The target was GTPases-Sulfate adenylate transferase subunit 1 from Methanosarcina, possibly just one domain of it, and the binder was a minibinder of 81 residues.

Target sequence: MHRKRYSVTAEKALEHANAHMINFISTNTPGLENWTEAYIDPKPLELYDPSGRKLYYQFSVYKNSNLIGRIYIGADKKMGHSVQLVELDSKPFDAAKAIKKSIEIAKNEYPDGKIKSTQLVVYDYPAIGVMTVVKDKTTGNEYRIAVLTVVLLLIGDHNAAINILRLGLQSVAKA
Starting binder, our first incumbent: MSWRTLQVKVLVDEDGTRHRFYIGRYPGDPDVSVIQVIEAPDGRRVFRPPRRLRDLGIVDEDELDAWAYRAFLATRHILRR

Predicted starting complex, target first:
């Protein structure tokens, strides 16, 4: 099965992000008053839904080497508009550290399991986490472990983050 | 030429989060558009991109108010801690 006809490439998404940002700045769009001289890091983060479908390309926006915001471009033409959301005041996000932590937790929970995938997942913006899929060698069942990575969401929610690690079990090896 | 704001509507959530709806027009665009900027009490802000009122099916002020309220409800969580 392919979704090629409706998917947006990272390169096209970057074109959309730049074109829209330039237009917003040049027309003095409300909310972006201090984005003059801003530039987009061309390397996006790919964000997925919990079912594994690509939802967004997240582009970081900088001014004078400082992160000032993020632009989210829809990864599927069926979402209608290319720009889906703009953060106007962003904090740094260490995706590599989040991925490493998610893998570590998955290995601790399923030490004899095989890690099948690790993806940045949007559950409900701004709830972004890392989903690690582990396959149990004995049963063939796949387990999905999600770790929330947005620090602002986790203040006071330490126990909620642990409970989220037990996001729905999926059994896929029932042949 | 620049965006011209015609009206600003503000809805304030229980936690002090402000949803500002800028109603206005881009140069050369015959359609009025709405822009939603959401600001948490701690200063974090999110911009929702412009939508033309025609594309939203909005034909009068009452429909605009209803749409803004629905947009507010749909986005209340977006800056929740």
């Amino acid at each position: 099965m392919h979704r090629k006809r409706y998917s947006v490439t990272a390169e096209k998404a970057l074109e959309h992000a730049n074109a829209h940002m330039i237009n917003f700045i040049s027309t003095n769009t409300p909310g972006l008053e201090n984005w003059t001289e801003a530039y987009i890091d061309p390397k996006p983060l790919e964000l997925y839904d919990p079912s594994g479908r690509k939802l967004y390309y997240q582009f970081s926006v900088y001014k004078n080497s400082n992160l000032i915001g993020r632009i989210y471009i829809g990864a599927d033409k069926k979402m209608g508009h290319s720009v889906q959301l703009v953060e106007l005041d962003s904090k740094p996000f260490d995706a590599a550290k989040a991925i490493k932590k998610s893998i570590e937790i998955a290995k601790n929970e399923y030490p004899d399991g095989k890690i099948k995938s690790t993806q940045l997942v949007v559950y409900d913006y701004p709830a972004i986490g890392v989903m690690t899929v582990v396959k149990d060698k004995t049963t063939g069942n796949e387990y999905r472990i999600a770790v929330l990575t947005v620090v602002l969401l986790l203040i006071g929610d330490h126990n909620a983050a642990i409970n989220i690690l037990r996001l729905g079990l999926q059994s896929v090896a029932k042949a | 030429m620049s965006w011209r704001t015609l009206q600003v509507k503000v809805l304030v959530d229980e936690d002090g989060t402000r949803h500002r709806f800028y109603i206005g027009r881009y140069p050369g665009d015959p359609d009025v558009s709405v822009i939603q900027v959401i600001e948490a009490p701690d200063g974090r802000r999110v911009f929702r991109p412009p939508r033309r009122l025609r594309d939203l099916g909005i034909v009068d002020e009452d429909e605009l108010d209803a749409w803004a309220y629905r947009a507010f409800l749909a986005t209340r969580h977006i800056l929740r801690r």

Nothing here was measured in a lab: the structures were modelled, and each effect was called from the interface score of a structure prediction model.

We began with Y26K. Y26 sat in a binder loop, where its ring lay against the target's T27 and it hydrogen-bonded to the target's T29. The mutation swapped that aromatic side chain for a flexible, positively charged one. What would you expect? The mutant was inferior by the score, and the incumbent stayed. The model no longer settled on a reliable placement for K26, so there were no new contacts to read. A likely reason is that lysine, having no ring, could not replace the tyrosine's packing on T27.

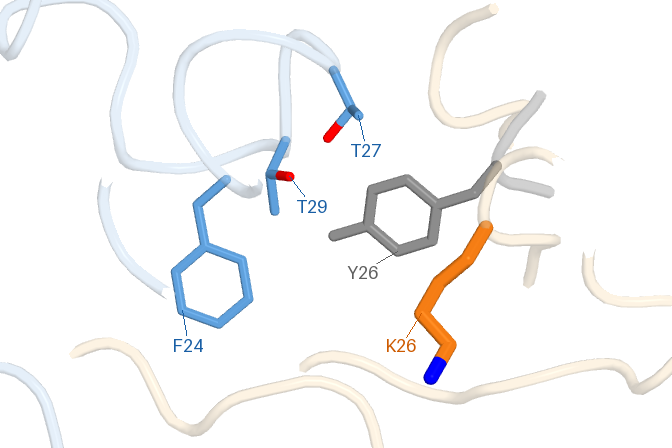
Close-up of Y26K, with the old side chain in gray, the new one in orange and the target's F24, T27 and T29 in blue. Here and below, any dashes link polar atoms that lie close in one sampled model; only those that persist from model to model count as bonds in the text.

The second mutant, R45Q, went back to the starting design and changed strand 4 of the binder. R45 paired with the target's L88 backbone to backbone and lay against that residue. Its backbone also hydrogen-bonded to the target's D89, while its charged side chain formed a salt bridge with the same aspartate. Glutamine is polar but neutral. By the score, this was a poorer predicted binder, so the incumbent was kept. The placement of Q45 was too uncertain to interpret, but the loss of the positive charge facing D89 probably mattered.

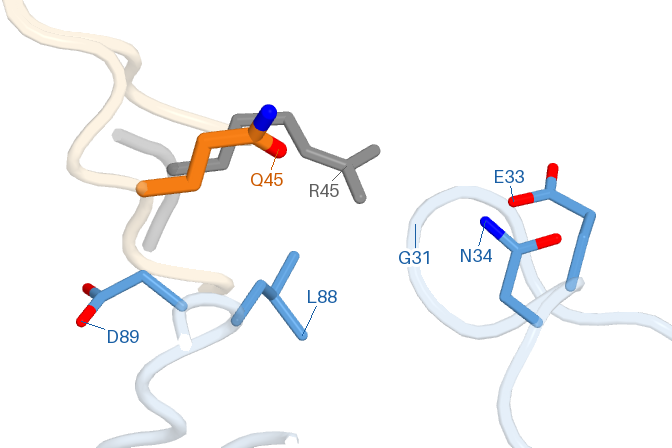
Close-up of R45Q, with the target's G31, E33, N34, L88 and D89.

Next came two mutations together, S2E and F47R. S2, in a loop near the binder's start, touched the target's N28. F47, in strand 4, had a much larger role: it nestled among the target's F24, T29, L32, V86 and L88, and its backbone paired with that of V86. So one mutation put a negative charge at the edge, and the other put a positive charge into a mostly greasy pocket. The double mutant underperformed the incumbent in silico by a wide margin and was dropped. Neither new residue had a dependable modelled position. Arginine's charge probably suited that pocket poorly, but with two mutations made at once, the drop could not be assigned to either.

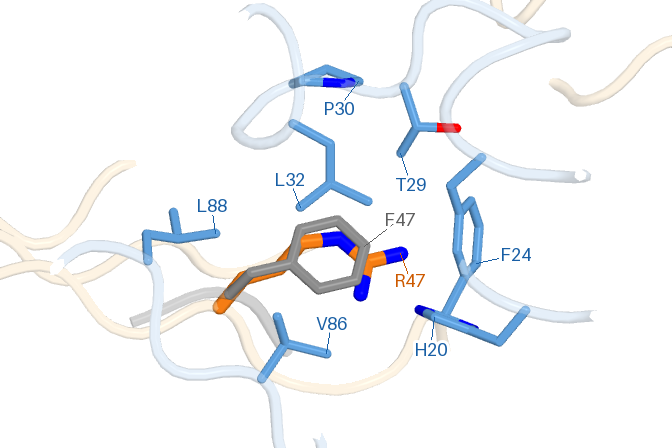
Close-up of F47R, with the target's H20, F24, T29, P30, L32, V86 and L88.

The same pocket was then tried with F47M, again on the starting design. The phenylalanine's neighbors were those just described; methionine is also hydrophobic, but it is flexible and has no ring. This mutant outperformed the incumbent in silico and took its place. M47 still touched the target's F24, L32, V86 and L88 and kept the backbone pairing with V86, though the contact with T29 was gone. Next to it, the binder's V46 now also touched the target's E87. Perhaps the flexible side chain fitted among these hydrophobic neighbors more easily than the rigid ring did.

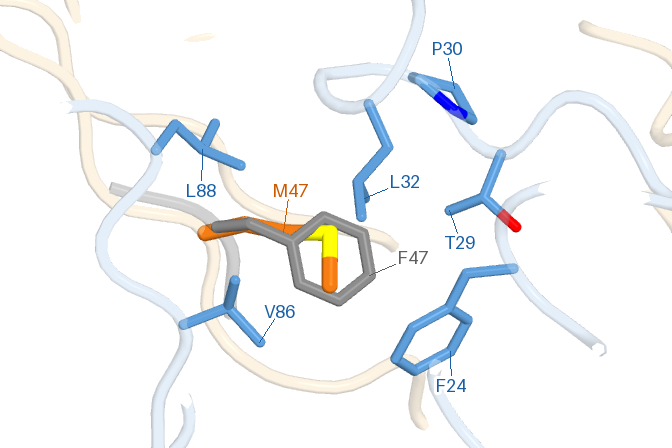
Close-up of F47M, with the target's F24, T29, P30, L32, V86 and L88.

With M47 in place, we returned to position 26 and made Y26L. The tyrosine still lay on the target's T27 and hydrogen-bonded to T29. Leucine offered a greasy side chain, but neither a ring nor a hydroxyl. This one was far inferior by the score, and the incumbent remained. No trustworthy placement came out for L26. One thing is certain from the chemistry: leucine's side chain cannot make a hydrogen bond, so the link to T29 could not be replaced, and that may have been part of the cost.

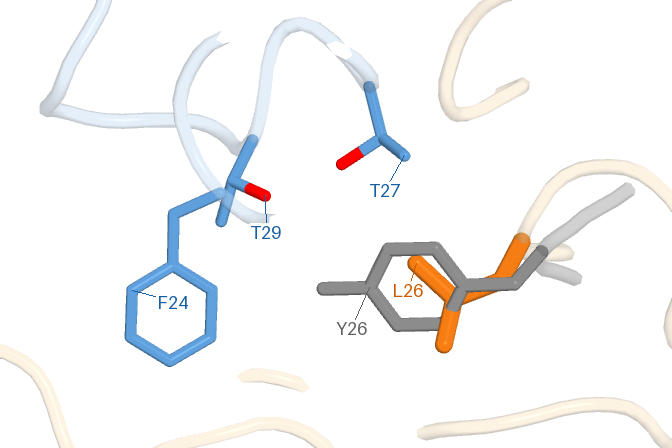
Close-up of Y26L, with the target's F24, T27 and T29.

Then came another pair, R51Q and R81K, both in binder loops. R51 rested against the target's H81, while R81, the very last residue of the binder, only grazed the target's I155. Glutamine removed a charge; lysine kept one. The double mutant scored about level with the incumbent, which was not replaced. Q51 had only a faint contact with H81, and K81 had no stable contact at all. Both starting contacts were modest, which may be why so little changed, although a pair cannot rule out two small effects that cancelled.

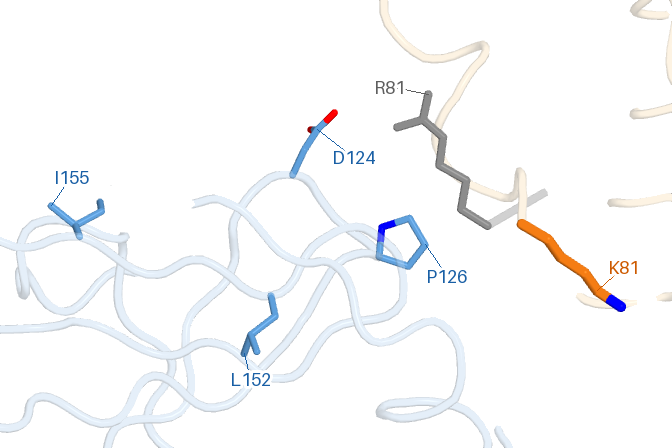
Close-up of R81K, with the target's D124, P126, L152 and I155.

R44Y came next, in strand 4, beside the R45 we had already met. R44 had made only marginal contact with the target's D89 and L154. The mutation traded its long, charged side chain for an aromatic one with a hydroxyl. The mutant was superior by the score and became the new incumbent. Y44 hydrogen-bonded to the target's E87 and lay against E87, D89, S90, K91 and L153, and the binder as a whole shifted on the target. It seems likely that the ring supplied contact surface that the arginine had not been using.

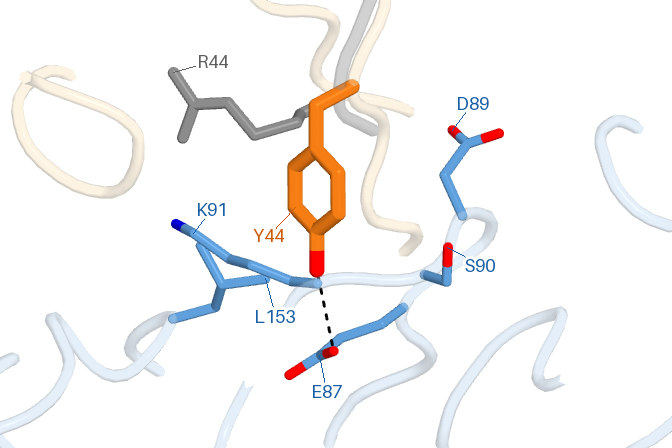
Close-up of R44Y, with the old binder laid onto the new pose and the target's E87, D89, S90, K91 and L153.

On that background we made Y22F. Y22 was in strand 2 of the binder, with its ring against the target's P30. The mutation removed only the hydroxyl and left the ring. In silico, the mutant was neither better nor worse than the incumbent, which kept its place. F22 still lay against P30, although the pose moved somewhat. The ring, present in both versions, was probably what counted in that contact.

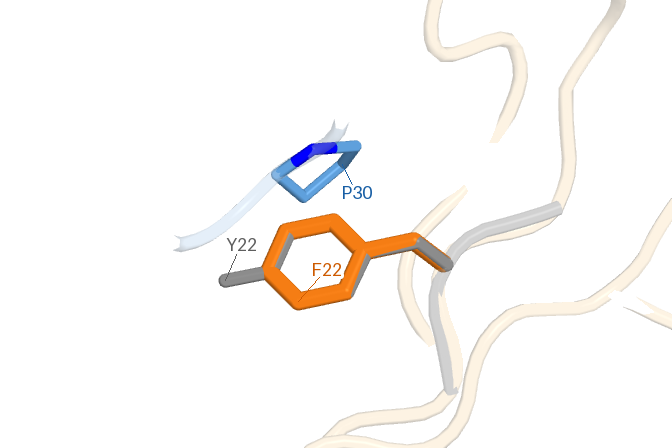
Close-up of Y22F, with the old binder laid onto the new pose and the target's P30.

L73A took us to helix 1 of the binder. L73 had just a glancing contact with the target's A160, and alanine cut the side chain down to a single methyl group. The score barely separated mutant from incumbent, so the incumbent stood. A73 had no lasting contact with the target, the pose shifted, and Y44 lost its touch on the target's S90. With so little contact at position 73 to begin with, there was probably little to lose.

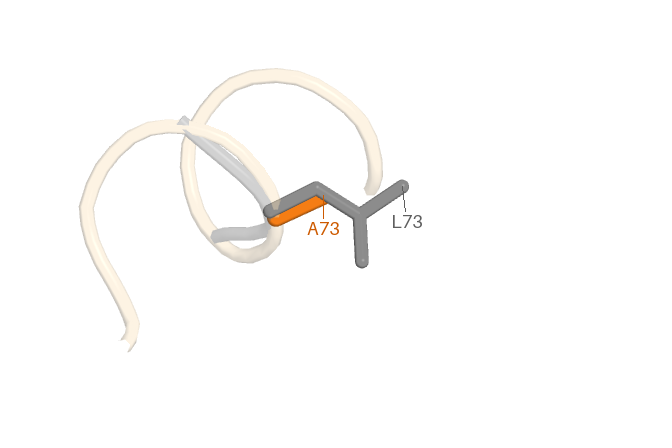
Close-up of L73A, with the old binder laid onto the new pose and no target residue close enough to be drawn.

The following mutant combined Q7R and R51M. Q7, in strand 1, had no stable contact with the target. R51 now both hydrogen-bonded to the target's H81 and lay against it, and methionine would give up both the charge and that hydrogen bond. The pair was a better predicted binder than the incumbent and replaced it. Curiously, neither new residue did much at the interface itself: R7 still had no steady contact, and M51 only brushed H81. The gains were elsewhere, as the pose shifted: the binder's M47 regained the target's T29, P49 reached H81, and I78 reached P126, while Y44 lost S90. The contacts do not show which mutation helped, or whether both did.

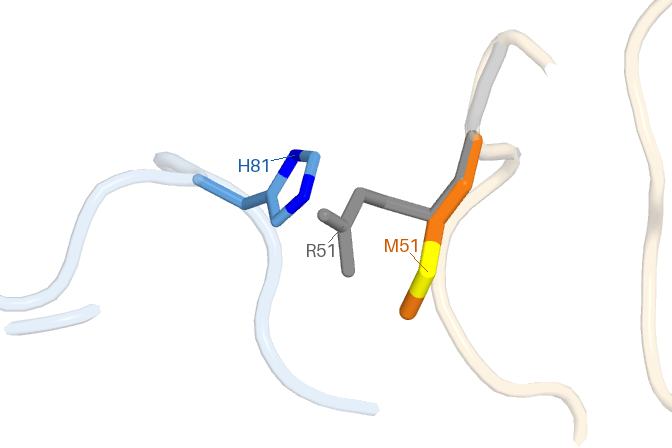
Close-up of R51M, with the old binder laid onto the new pose and the target's H81.

We then tested position 44 in reverse, with Y44R. In this incumbent, Y44 hydrogen-bonded to the target's E87 and lay against E87, D89, K91, L152 and I155. Arginine brought back the residue of the starting design. The mutant was expected to hurt, and the incumbent held. R44 came only marginally near D89, and the binder's I78 lost its contact with P126. Being positively charged near two acidic residues was evidently not enough in the model; the lost aromatic surface is the likelier explanation.

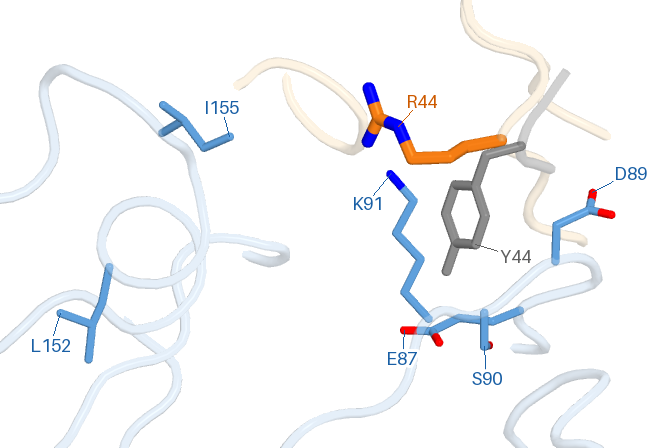
Close-up of Y44R, with the target's E87, D89, S90, K91, L152 and I155.

R80Y tried an aromatic ring near the binder's tail. R80 sat in a loop and just reached the target's L153. Would tyrosine do here what it had done at 44? The score came out essentially unchanged, and the incumbent stayed. Y80 merely skimmed the neighboring L154. A ring probably helps only where it finds a surface to lie on, and here it found almost none.

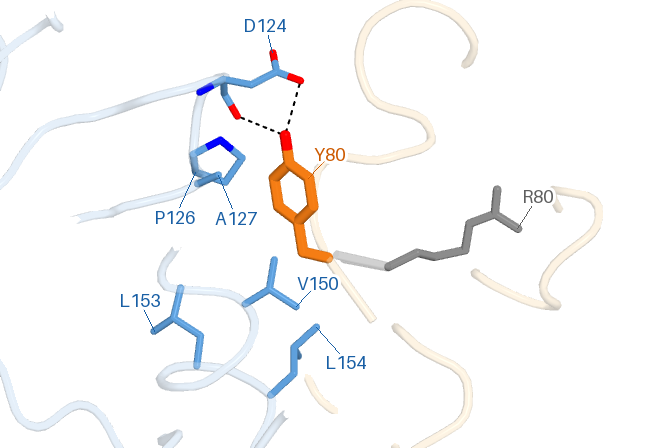
Close-up of R80Y, with the target's D124, P126, A127, V150, L153 and L154.

One position earlier, L79E replaced a loop leucine that lay against the target's L152 with a negatively charged glutamate. Mutant and incumbent were close to a tie by the score, and no change was carried forward. E79 had no stable contact with the target, as might be expected of a charged side chain offered a leucine. Yet losing that hydrophobic contact cost next to nothing, and the contacts do not explain why.

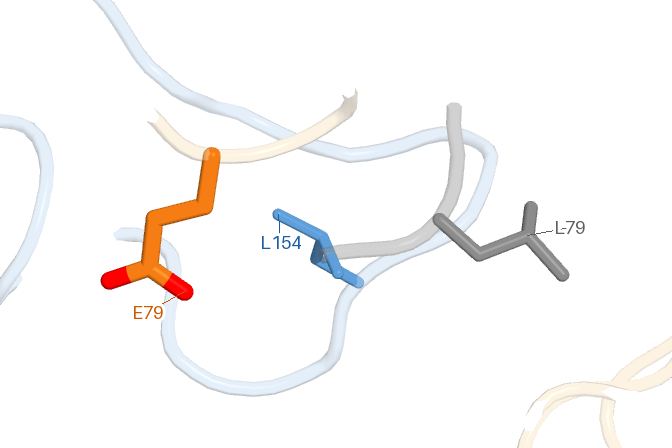
Close-up of L79E, with the old binder laid onto the new pose and the target's L154.

Next we made M47R and M51Y together. M47 was in its pocket, touching the target's F24, T29, L32, V86 and L88 and pairing with V86 through the backbone; M51 just brushed H81. This double mutant was far inferior by the score, and the incumbent was untouched. The model gave no firm position for either residue. A charge among hydrophobic neighbors at 47 was the natural suspect, but M51Y had come along with it, so the case stayed open.

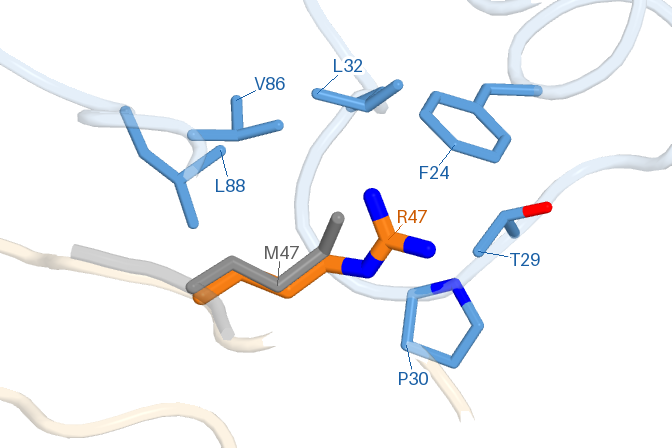
Close-up of M47R, with the target's F24, T29, P30, L32, V86 and L88.

W3Q and P49T were also made as a pair. W3, in a loop near the binder's start, paired with the target's T27 backbone to backbone and laid its large ring on P30. P49, in the loop after strand 4, touched the target's H81, V83 and Q84. Both mutations put smaller, polar side chains in place of hydrophobic ones. The result was a much poorer predicted binder, and the incumbent remained. Neither Q3 nor T49 could be placed with any assurance. Lost hydrophobic contact is a reasonable guess, but how the damage divided between the two is unknown.

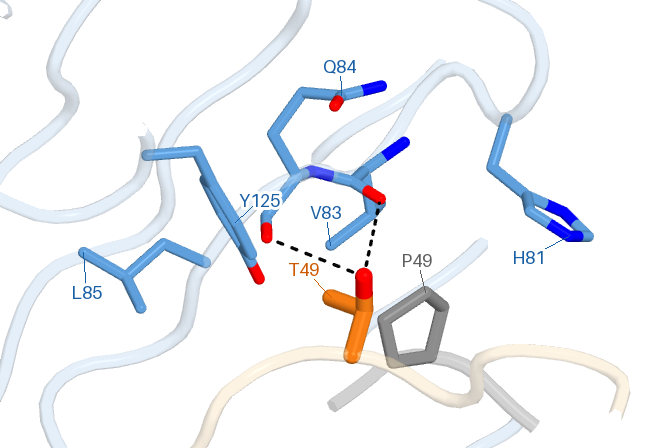
Close-up of P49T, with the target's H81, V83, Q84, L85 and Y125.

R45E returned to the salt bridge. R45 had the same contacts as at the start: backbone pairing with L88, packing on it, and both a backbone hydrogen bond and a salt bridge to D89. Glutamate reversed the charge. The mutant underperformed the incumbent in silico by a large margin. The backbone bonds to L88 and D89 survived, as did the packing on L88, but the salt bridge was gone. Y44 also lost D89, and P49 lost V83 and Q84. Two negative charges close together would be expected to repel, which fits the result.

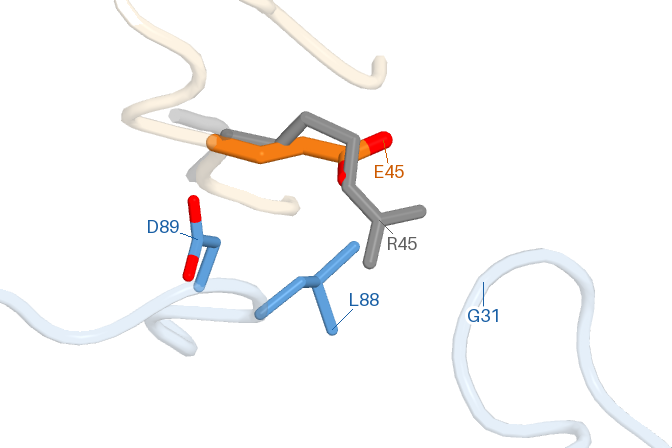
Close-up of R45E, with the target's G31, L88 and D89.

Then M47R was made alone, with M51 left as it was. The methionine had the same five hydrophobic and threonine neighbors as before. The single mutant was expected to hurt badly, and the incumbent survived. Again, the arginine had no believable placement. This time nothing else had changed, so arginine at 47 was enough by itself for a large predicted loss, most likely because its charge was poorly matched to that greasy pocket.

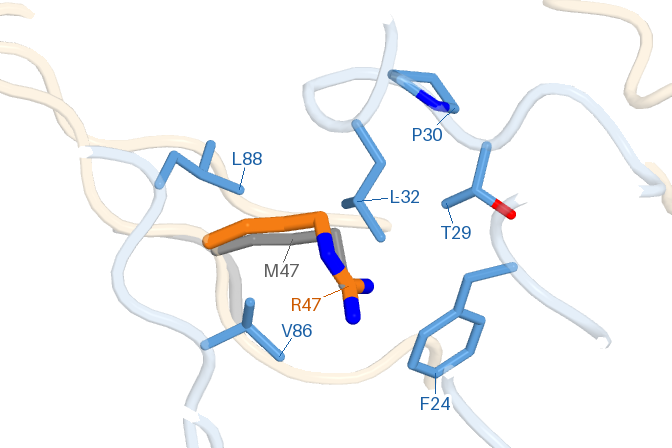
Close-up of M47R, with the target's F24, T29, P30, L32, V86 and L88.

That left the Q7R and R51M mutant as the best design overall. It also carried F47M and R44Y, and it was far superior to the starting design by the score.

Best design: MSWRTLRVKVLVDEDGTRHRFYIGRYPGDPDVSVIQVIEAPDGYRVMRPPMRLRDLGIVDEDELDAWAYRAFLATRHILRR

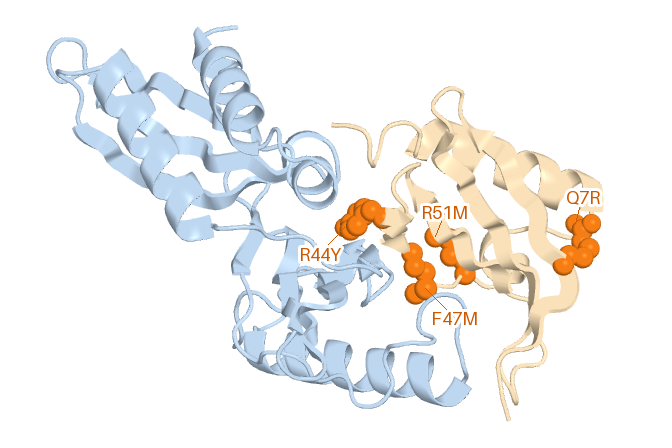
The whole final complex, with the target in pale blue, the binder in pale orange and the side chains that differ from the start as orange spheres.

So what did this target want from a binder, as far as the predictions went? Strand 4 carried much of the interface. Position 47 favored a hydrophobic side chain for the pocket formed by the target's F24, T29, L32, V86 and L88; methionine was preferred to phenylalanine, and arginine was to be avoided. Position 45 favored a positive charge facing D89: neutral glutamine was predicted to be worse, and glutamate much worse. Position 44 favored tyrosine, which could lie along the E87 to K91 stretch and hydrogen-bond to E87, over arginine.

In the loops, position 26 favored tyrosine against T27 and T29, since both lysine and leucine were predicted to cost binding. W3 and P49 looked worth keeping as hydrophobic residues, though they were only ever changed together. At 22, an aromatic ring against P30 seemed sufficient, with or without the hydroxyl. Positions 73, 79 and 80 tolerated the single changes tried there, so they offered more freedom. The benefit of Q7R with R51M was real by the score but unassigned, and separating those two would be a sensible next test. Above all, the predictions favored matching each side chain to its neighbors: greasy in the pocket, positive beside D89, and aromatic where there was a surface for the ring to cover.